How can one small protein cover exposed hydrophobic side chains while also satisfying the charges and backbone groups scattered among them? That was the problem posed by this site on the bacterial ribosome maturation factor RimM, a surface made largely of strands and loops.

The target sequence was: MTKYISVGKILNFHGIQGEARVGYSKNQQDFFLSLNKVFVKKDNEYLPLNIISVRPNKNVLIVRFEGINSINDIIPYKGSLLFVEETVVRESLDEDEFLIDELVGLNVYDNDNGDKLGFVIGVSNNGASDLISIKTNSKKVCLVPFVKAIVPVVDIKNKKIMINNLEGLLE

The starting minibinder, 68 residues long, was: MTEYEREQRALDELFEKVKRRYEEADPGDERGRRRLKKLLDAVDETRRAHAGSPPNPEAADIDQWNRY

In silico complex, binder last:
């Protein structure tokens, strides 16, 4: 079963000749610029859209798709998520990069004493800083920078992360 | 309050917490102070970077990998 990862969103039309304004994560612009095909989800199917051209424009990409030649052709796609096959994303990942869905649900342990502190409930990736949300044993939500100084160990296989809590930093 | 503003507040609060711990650390515990300093610097760098990158109102919420 092919797994698809969302990599962008058609925000609106751009002009009258079929170009789209496409949103993406700031730190993944180069990845999106490298793509020649994406998919949209329609009626539980992933339909291919070939990319003819892509250019940055301020904080969005301006994208032209094969076969989409007018504003009327693009309007029905407004709000649609754009996907790629998971393998495309995984082939682009470095050794120390992770998908958000790999991180959500991991158990969180204190790197010094091994005590369980909670589990990951979310990741914020607004482009400038990666932040991880942890639901603690006291049911509080704590937000920490996702950096090695604070999170020295990420072990996807054993479903855990280790955090430098330093005797209650997350309390 | 927006999610961006909530995140910034959380980072600022974490920074103050680590800063207080660093200032209160035993001067004779050089290893402990060094570890706290590393955390303080990391939180400070993150909160400054976050503050300098307000959200793009046209950006989508999408599934992304995080680099660590």
């Amino acid at each position: 079963m092919t797994k698809y990862i969302s990599v962008g969103k058609i925000l609106n039309f751009h002009g009258i000749q079929g170009e789209a304004r496409v949103g993406y994560s700031k730190n993944q612009q180069d990845f999106f610029l490298s793509l020649n095909k994406v998919f949209v989800k329609k009626d539980n199917e992933y339909l291919p859209l070939n990319i003819i051209s892509v250019r940055p424009n301020k904080n969005v990409l301006i994208v032209r798709f094969e076969g989409i030649n007018s504003i009327n052709d693009i309007i029905p796609y407004k709000g649609s998520l754009l996907f790629v096959e998971e393998t495309v994303v995984r082939e682009s990942l470095d050794e120390d990069e992770f998908l958000i869905d790999e991180l959500v649900g991991l158990n969180v342990y204190d790197n010094d004493n091994g005590d369980k502190l909670g589990f990951v409930i979310g990741v914020s990736n607004n482009g400038a800083s990666d932040l991880i949300s942890i639901k603690t044993n006291s049911k509080k939500v704590c937000l920490v920078p996702f950096v090695k100084a604070i999170v020295p160990v990420v072990d996807i296989k054993n479903k855990k992360i280790m955090i430098n809590n330093l005797e209650g930093l997350l309390e | 309050m927006t999610e961006y503003e909530r995140e910034q507040r959380a980072l600022d609060e974490l920074f103050e917490k680590v800063k207080r711990r660093y200032e209160e650390a035993d001067p004779g515990d050089e290893r402990g102070r060094r570890r706290l300093k590393k955390l303080l610097d990391a939180v400070d760098e993150t909160r400054r970077a976050h503050a300098g990158s307000p959200p793009n109102p046209e950006a989508a919420d999408i599934d992304q990998w995080n680099r660590y």

Every structure and binding effect here came from a prediction model, so each is presumably a sensible estimate, but none was measured.

The binder met RimM with two helices and a long tail. Each design was made from the best so far, the incumbent, and its mutations were carried forward only if it took over that role.

The first design was R21A/A59M. Binder Arg21 had hydrogen-bonded to the backbone of target Leu166, while Ala59 grazed target Tyr24. The pair was predicted to be tolerated, without gain, and the start remained the incumbent. Ala21 rested against target Glu167, and Met59 against target Leu11 and Gly23, so new packing may have offset the lost bond.

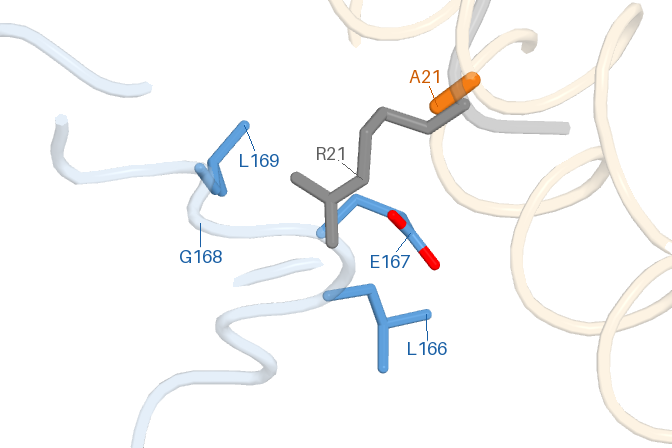
R21A near target Leu166 to Leu169, with the old side chain gray, the new one orange and target residues blue. Throughout, dashed lines are the polar contacts of just the one model drawn; the description keeps to bonds found in a majority of the models.

A59L/Y68L changed that same alanine along with binder Tyr68, which lay among target Phe98, Phe146 and Val151 and bonded to the Asp96 and Val151 backbones. Predicted affinity increased, making this the incumbent. Leu59 met target Gly23, and binder Glu58 gained a backbone hydrogen bond to target Lys9. Leu68 touched target Asp130 and Phe146 but lost tyrosine's bonds. Better seating of the early tail may have outweighed that loss, though neither mutation was tested alone.

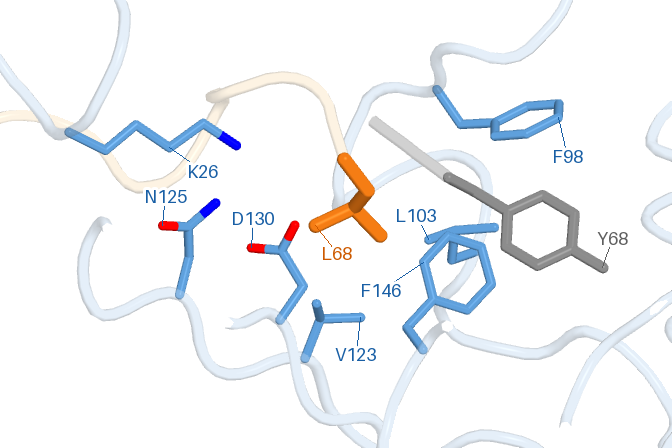
Y68L near target Asp130 and Phe146, with the old binder laid onto the new pose.

In L36F/T46L/Q64L, the outgoing Leu36 had touched target Leu166, Thr46 had touched target Pro145, and Gln64 had skimmed target Ile100 and Asn125. The design was predicted to bind far more weakly. All three replacements packed against those partners, and Leu46 added target Ser129, but binder Lys17 lost its bond to target Gly168. Extra bulk may have shifted the helices, although the contacts hardly explained so large a drop.

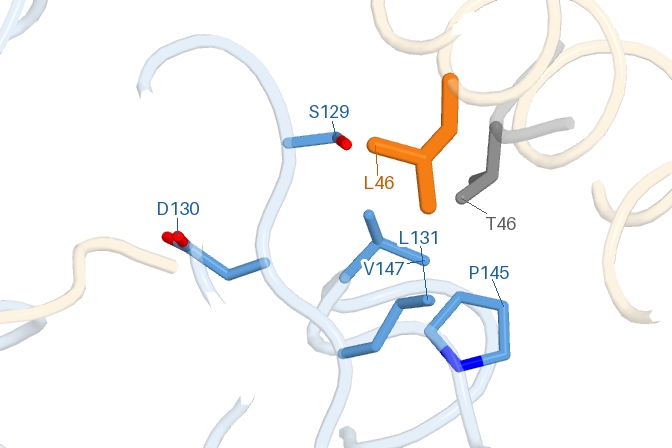
T46L beside target Ser129, Leu131 and Pro145.

Next came L36N/L59M/I62K. The two leucines had contacted target Leu166 and Gly23, and Ile62 had nestled against target Val7, Gly8, Lys9 and Tyr24. Predicted affinity was essentially unchanged, so the incumbent stayed. Lys62 found no lasting partner, while Asn36 kept target Leu166 and Met59 added target Tyr24, perhaps compensating for the isoleucine.

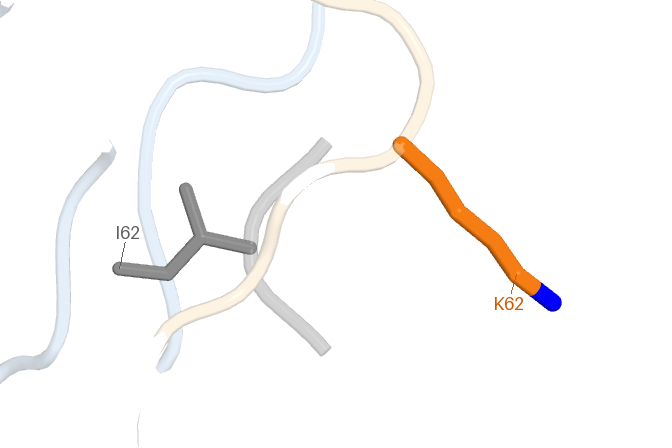
I62K, with the old binder overlaid on the new pose and no target residue near enough to draw.

A10F/E58N/D61N replaced an alanine lying against target Leu143 and two acids engaging target Lys9, Glu58 through its backbone and Asp61 through a salt bridge. This was predicted to diminish binding. Phe10 added target Cys142, but neither asparagine held the lysine. Removing negative charge beside that positive group probably cost more than the ring supplied.

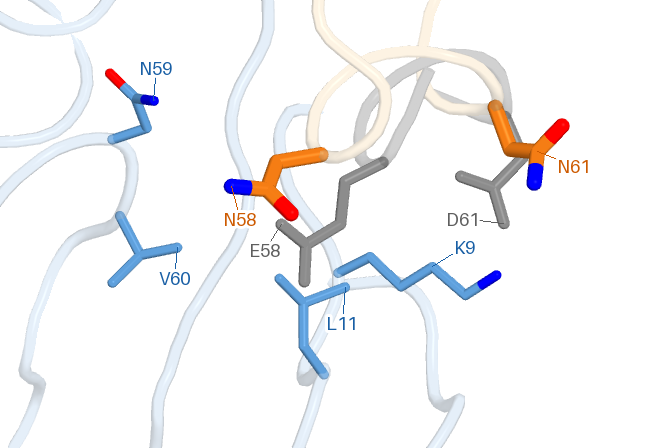
E58N/D61N near target Lys9 and Leu11, with the old binder superimposed on the new pose.

R35M/H50S/S53M involved binder Arg35, which paired with target Asp112 and leaned on Leu166, and two residues that only brushed the target's Asn126 loop. Predicted affinity decreased sharply. Ser50 contacted target Asn126, while both methionines made only glancing contacts. The missing salt bridge was the likeliest cause, since methionine offers length without charge.

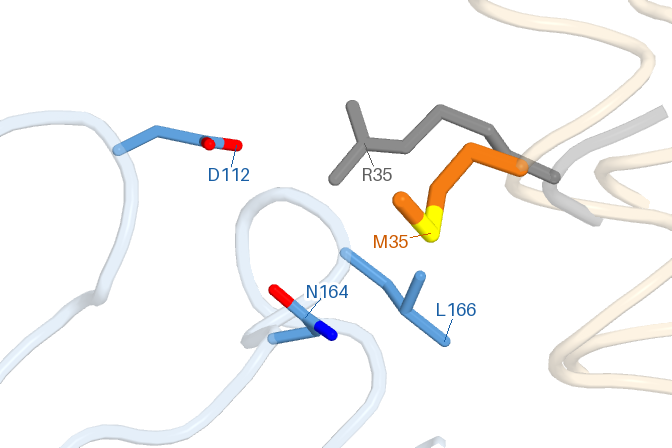
R35M with target Asp112, Asn164 and Leu166.

Before E7Q/N66R, binder Glu7 hydrogen-bonded to target Ser124 and lay on Leu131 and Leu143, while binder Asn66 was only loosely engaged. The mutations were predicted to be neutral and were not kept. Gln7 preserved those contacts, suggesting that its site did not require a charge. Arg66 gained a salt bridge to target Glu97 and hydrogen bonds to Gln28 and Ser92; why these brought no benefit was unclear.

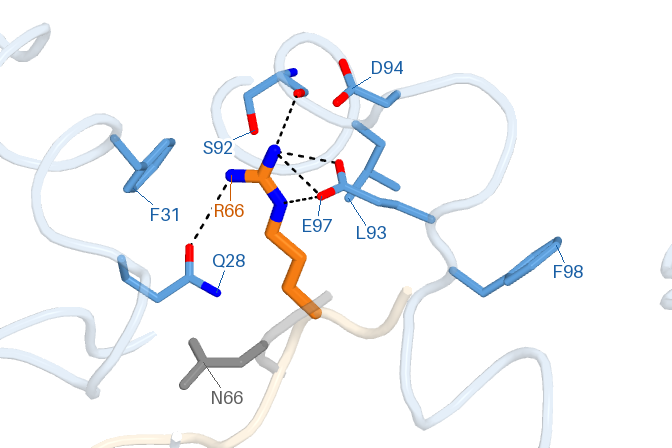
N66R among target Gln28, Ser92, Leu93 and Glu97.

L59A/I62E/R67Q altered three tail contacts: Leu59 with target Gly23, Ile62 with the patch around target Val7, and Arg67 in a salt bridge with target Glu97. The combination was predicted to be damaging. None of the new residues held on to RimM, and binder Glu58 lost its bond to target Lys9. Since losing Ile62 had been tolerated earlier, the trouble may have been releasing several anchors together.

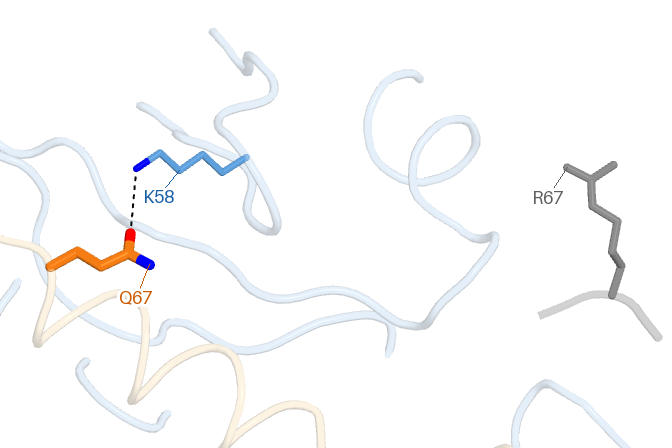
R67Q with target Lys58, the old binder laid onto the new pose.

In L11A/L39I/D63E, binder Leu11 had covered target Leu131 and Pro145, Leu39 had met target Ile150 and Leu166, and Asp63 had hydrogen-bonded to target Ser6. Weaker binding was predicted. Ile39 kept its partners and Glu63 still held the serine through its own backbone, but Ala11 fell out of contact. Uncovering the hydrophobic patch plausibly hurt, as might losing aspartate's side-chain bonds.

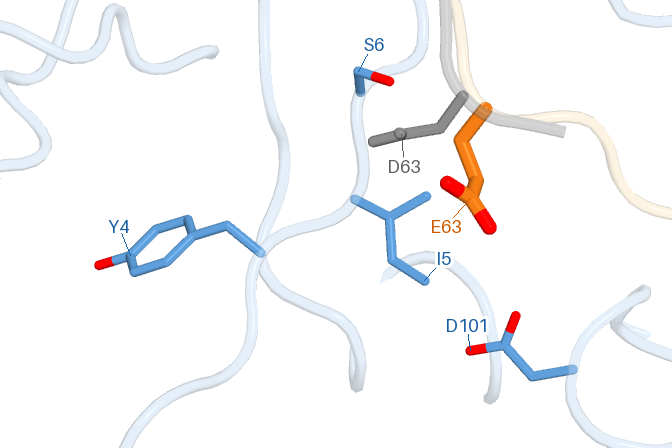
D63E beside target Ile5 and Ser6.

E7Q/L11E/H50M revisited binder Glu7 and Leu11, both on target Leu131, along with His50, which barely reached it. Predicted affinity decreased. Gln7 kept its hydrogen bond but lost target Leu143, Met50 settled on target Asn126 and Leu131, and Glu11 occupied leucine's place. Because E7Q had been tolerated before, suspicion fell on pressing a carboxylate against a nonpolar surface.

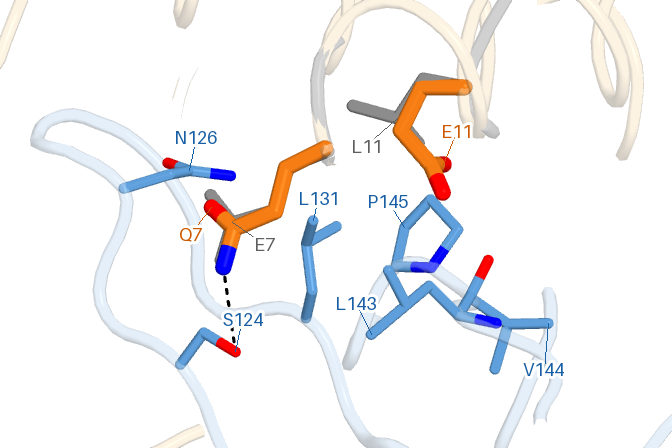
E7Q/L11E near target Ser124, Leu131, Leu143 and Pro145.

E3R/Q64R/L68Q started from an unengaged Glu3, a Gln64 grazing target Ile100 and Asn125, and a Leu68 against target Asp130 and Phe146. It was predicted to boost binding and became the incumbent. Arg3 hardly reached RimM, but Arg64 hydrogen-bonded to target Ser25, and Gln68 recovered the bonds to the target's Asp96 and Val151 backbones that tyrosine had made. These polar attachments probably secured the tail.

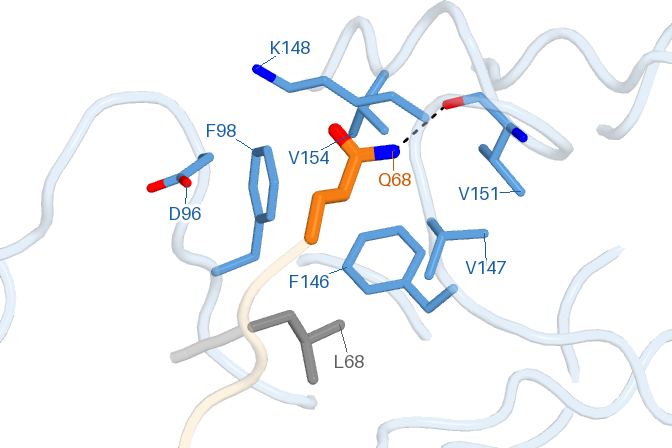
L68Q among target Asp96, Phe146, Lys148 and Val151, with the old binder overlaid on the new pose.

E7G/R35N/H50T exchanged the binder's partners for target Ser124 and Asp112, plus the lightly engaged His50. The design was predicted to bind much more weakly. Thr50 lay against target Asn126, Ala128 and Ser129, but Gly7 lost the hydrogen bond and Asn35 the salt bridge. Each helix thus gave up a polar anchor, and glycine may also have destabilized the first.

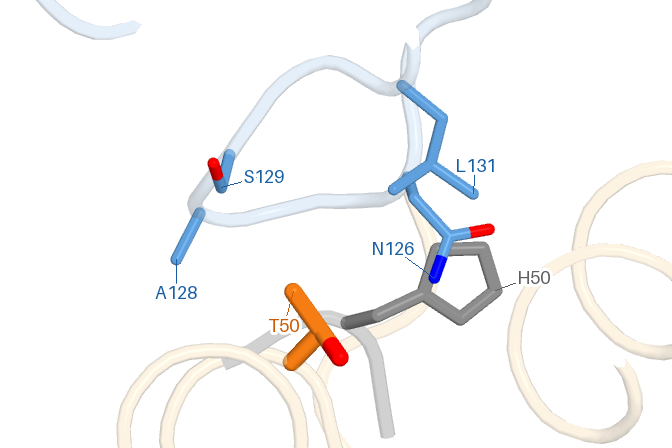
H50T beside target Asn126, Ala128 and Ser129.

With R35Q/L36F/R67Y, the outgoing arginines had paired with target Asp112 and Glu97, and the leucine had touched target Leu166. These mutations were predicted to diminish binding. Phe36 added target Glu167, and Tyr67 found a broad surface including target Leu103, Val123 and Phe146. Both salt bridges were gone, however, and binder Trp65 slipped off target Leu93. Aromatic packing apparently could not repay those losses.

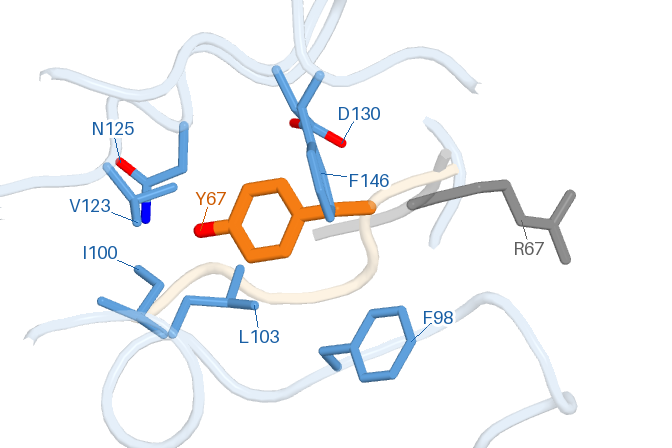
R67Y among target Ile100, Leu103, Val123 and Phe146.

L11F/T46I/L59Q changed both binder Leu11 and Thr46, which shared target Pro145, and the leucine on target Gly23. It was predicted to be severely damaging. No reliable bound arrangement emerged, so new contacts could not be assigned. Crowding around the proline was one possible explanation.

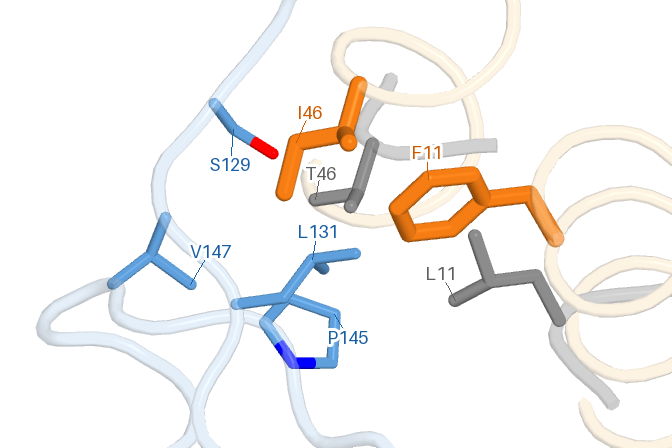
T46I/L11F with target Ser129, Leu131, Pro145 and Val147.

L11F/L36M/Q68R replaced the leucines on target Pro145 and Leu166, and the glutamine bonded to target Asp96 and Val151. Predicted affinity decreased steeply. Phe11 and Met36 retained their partners, though binder Glu7 lost target Leu143. Arg68 formed a salt bridge with target Asp96 but gave up the Val151 bond and approached the positive Lys148. Repulsion there, or the bulk of Phe11, could have been responsible.

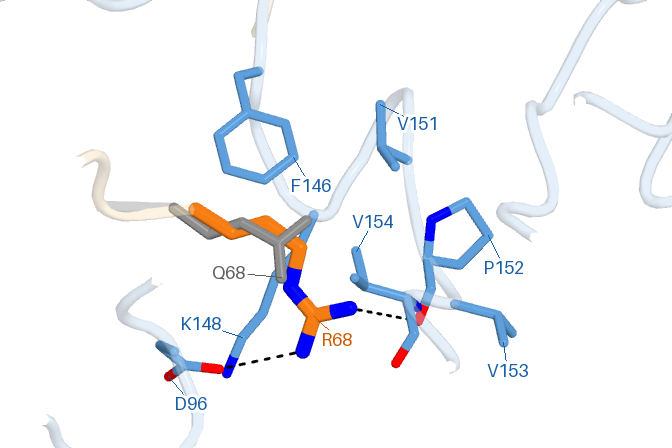
Q68R near target Asp96, Lys148 and Pro152.

Before K17E/R35L/V43M, binder Lys17 bonded to the backbones of target Gly168, Leu169 and Glu171, Arg35 held target Asp112, and Val43 skimmed target Pro145 and Ile150. The design was predicted to bind more weakly. Leu35 met target Asn164 and Met43 met target Ile150, but the salt bridge and lysine's bonds vanished. Glutamate cannot donate hydrogen bonds to carbonyls, which probably contributed.

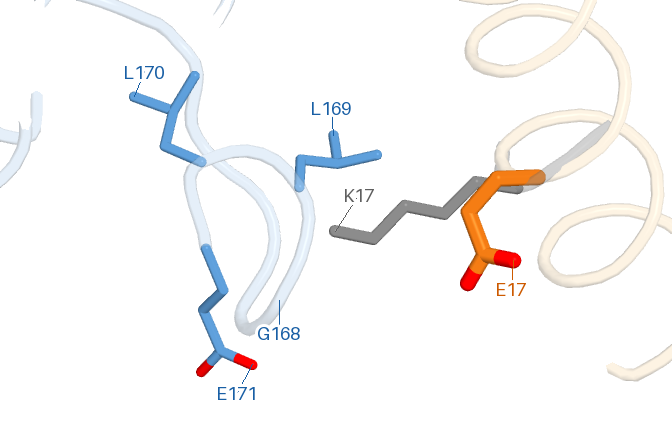
K17E beside target Gly168 to Glu171.

In L39V/N56D/N66Q, Leu39 had touched target Ile150 and Leu166, and Asn56 had no regular partner. Binder Asn66 by now sat among target Leu103, Val123, Asp130 and Phe146, bonded backbone to backbone with Phe98. The set was predicted to be advantageous and became the incumbent. Val39 kept its neighbors, Asp56 stayed free, and Gln66 added hydrogen bonds to the target's Ser124 and Leu131 backbones. Its extra methylene plausibly supplied the reach, although the other mutations may have helped.

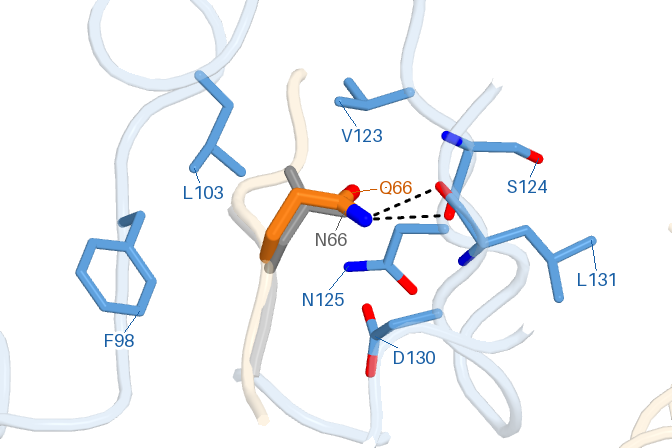
N66Q among target Phe98, Val123, Ser124 and Leu131.

V18Y/R64S/W65F changed a valine grazing target Leu169, the arginine bonded to target Ser25, and a tryptophan surrounded by target Phe31, Val89, Leu93 and Leu99. Predicted affinity decreased. Phe65 stayed in that pocket, Ser64 bonded to target Asn125, and Tyr18 bonded to the target's Leu166 and Leu169 backbones, while binder Lys17 lost Leu169. Tyrosine may have displaced the lysine, and the smaller ring may have filled the pocket less well.

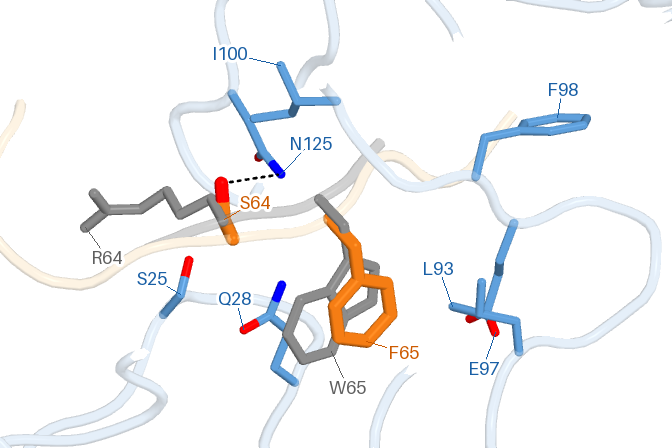
W65F/R64S near target Ser25, Gln28, Leu93 and Asn125.

The best design overall carried E3R/L39V/N56D/A59L/Q64R/N66Q/Y68Q. Its interface was modelled with confidence, and it was predicted to bind far more tightly than the start.

Its sequence was: MTRYEREQRALDELFEKVKRRYEEADPGDERGRRRLKKVLDAVDETRRAHAGSPPDPELADIDRWQRQ

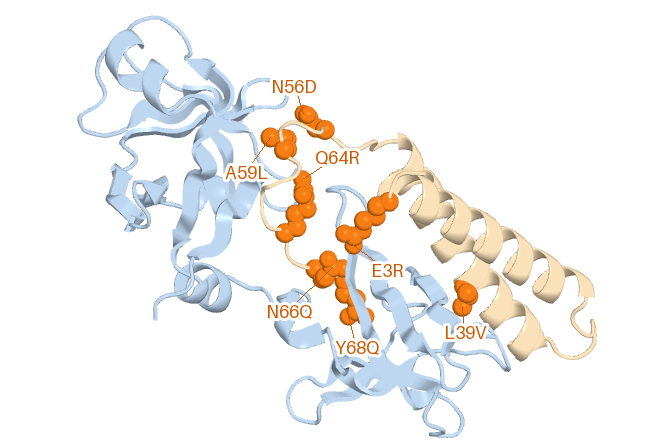
The whole final complex, with the target pale blue, the binder pale orange and side chains that differ from the start as orange spheres.

What, then, did this target want? On the binder's helices, the predictions favored leucine at 11 against target Leu131 and Pro145, a small threonine at 46, and a side chain at 7 able to hydrogen-bond to target Ser124. They also favored Lys17 for the backbone at the target's end and Arg35 for target Asp112. Every design that replaced binder Leu11, Arg35 or Thr46 fared worse, though always with other mutations present.

Along the tail, the predictions favored a sizeable nonpolar residue at 59, an acid at 61 facing target Lys9, Asp63 on target Ser6, arginines at 64 and 67, and Trp65 in its hydrophobic pocket. Glutamines at 66 and 68 suited the exposed target backbone. The things to avoid, by these predictions, were extra bulk around target Pro145, a positive charge beside target Lys148, and trading established polar anchors for more hydrophobic contact.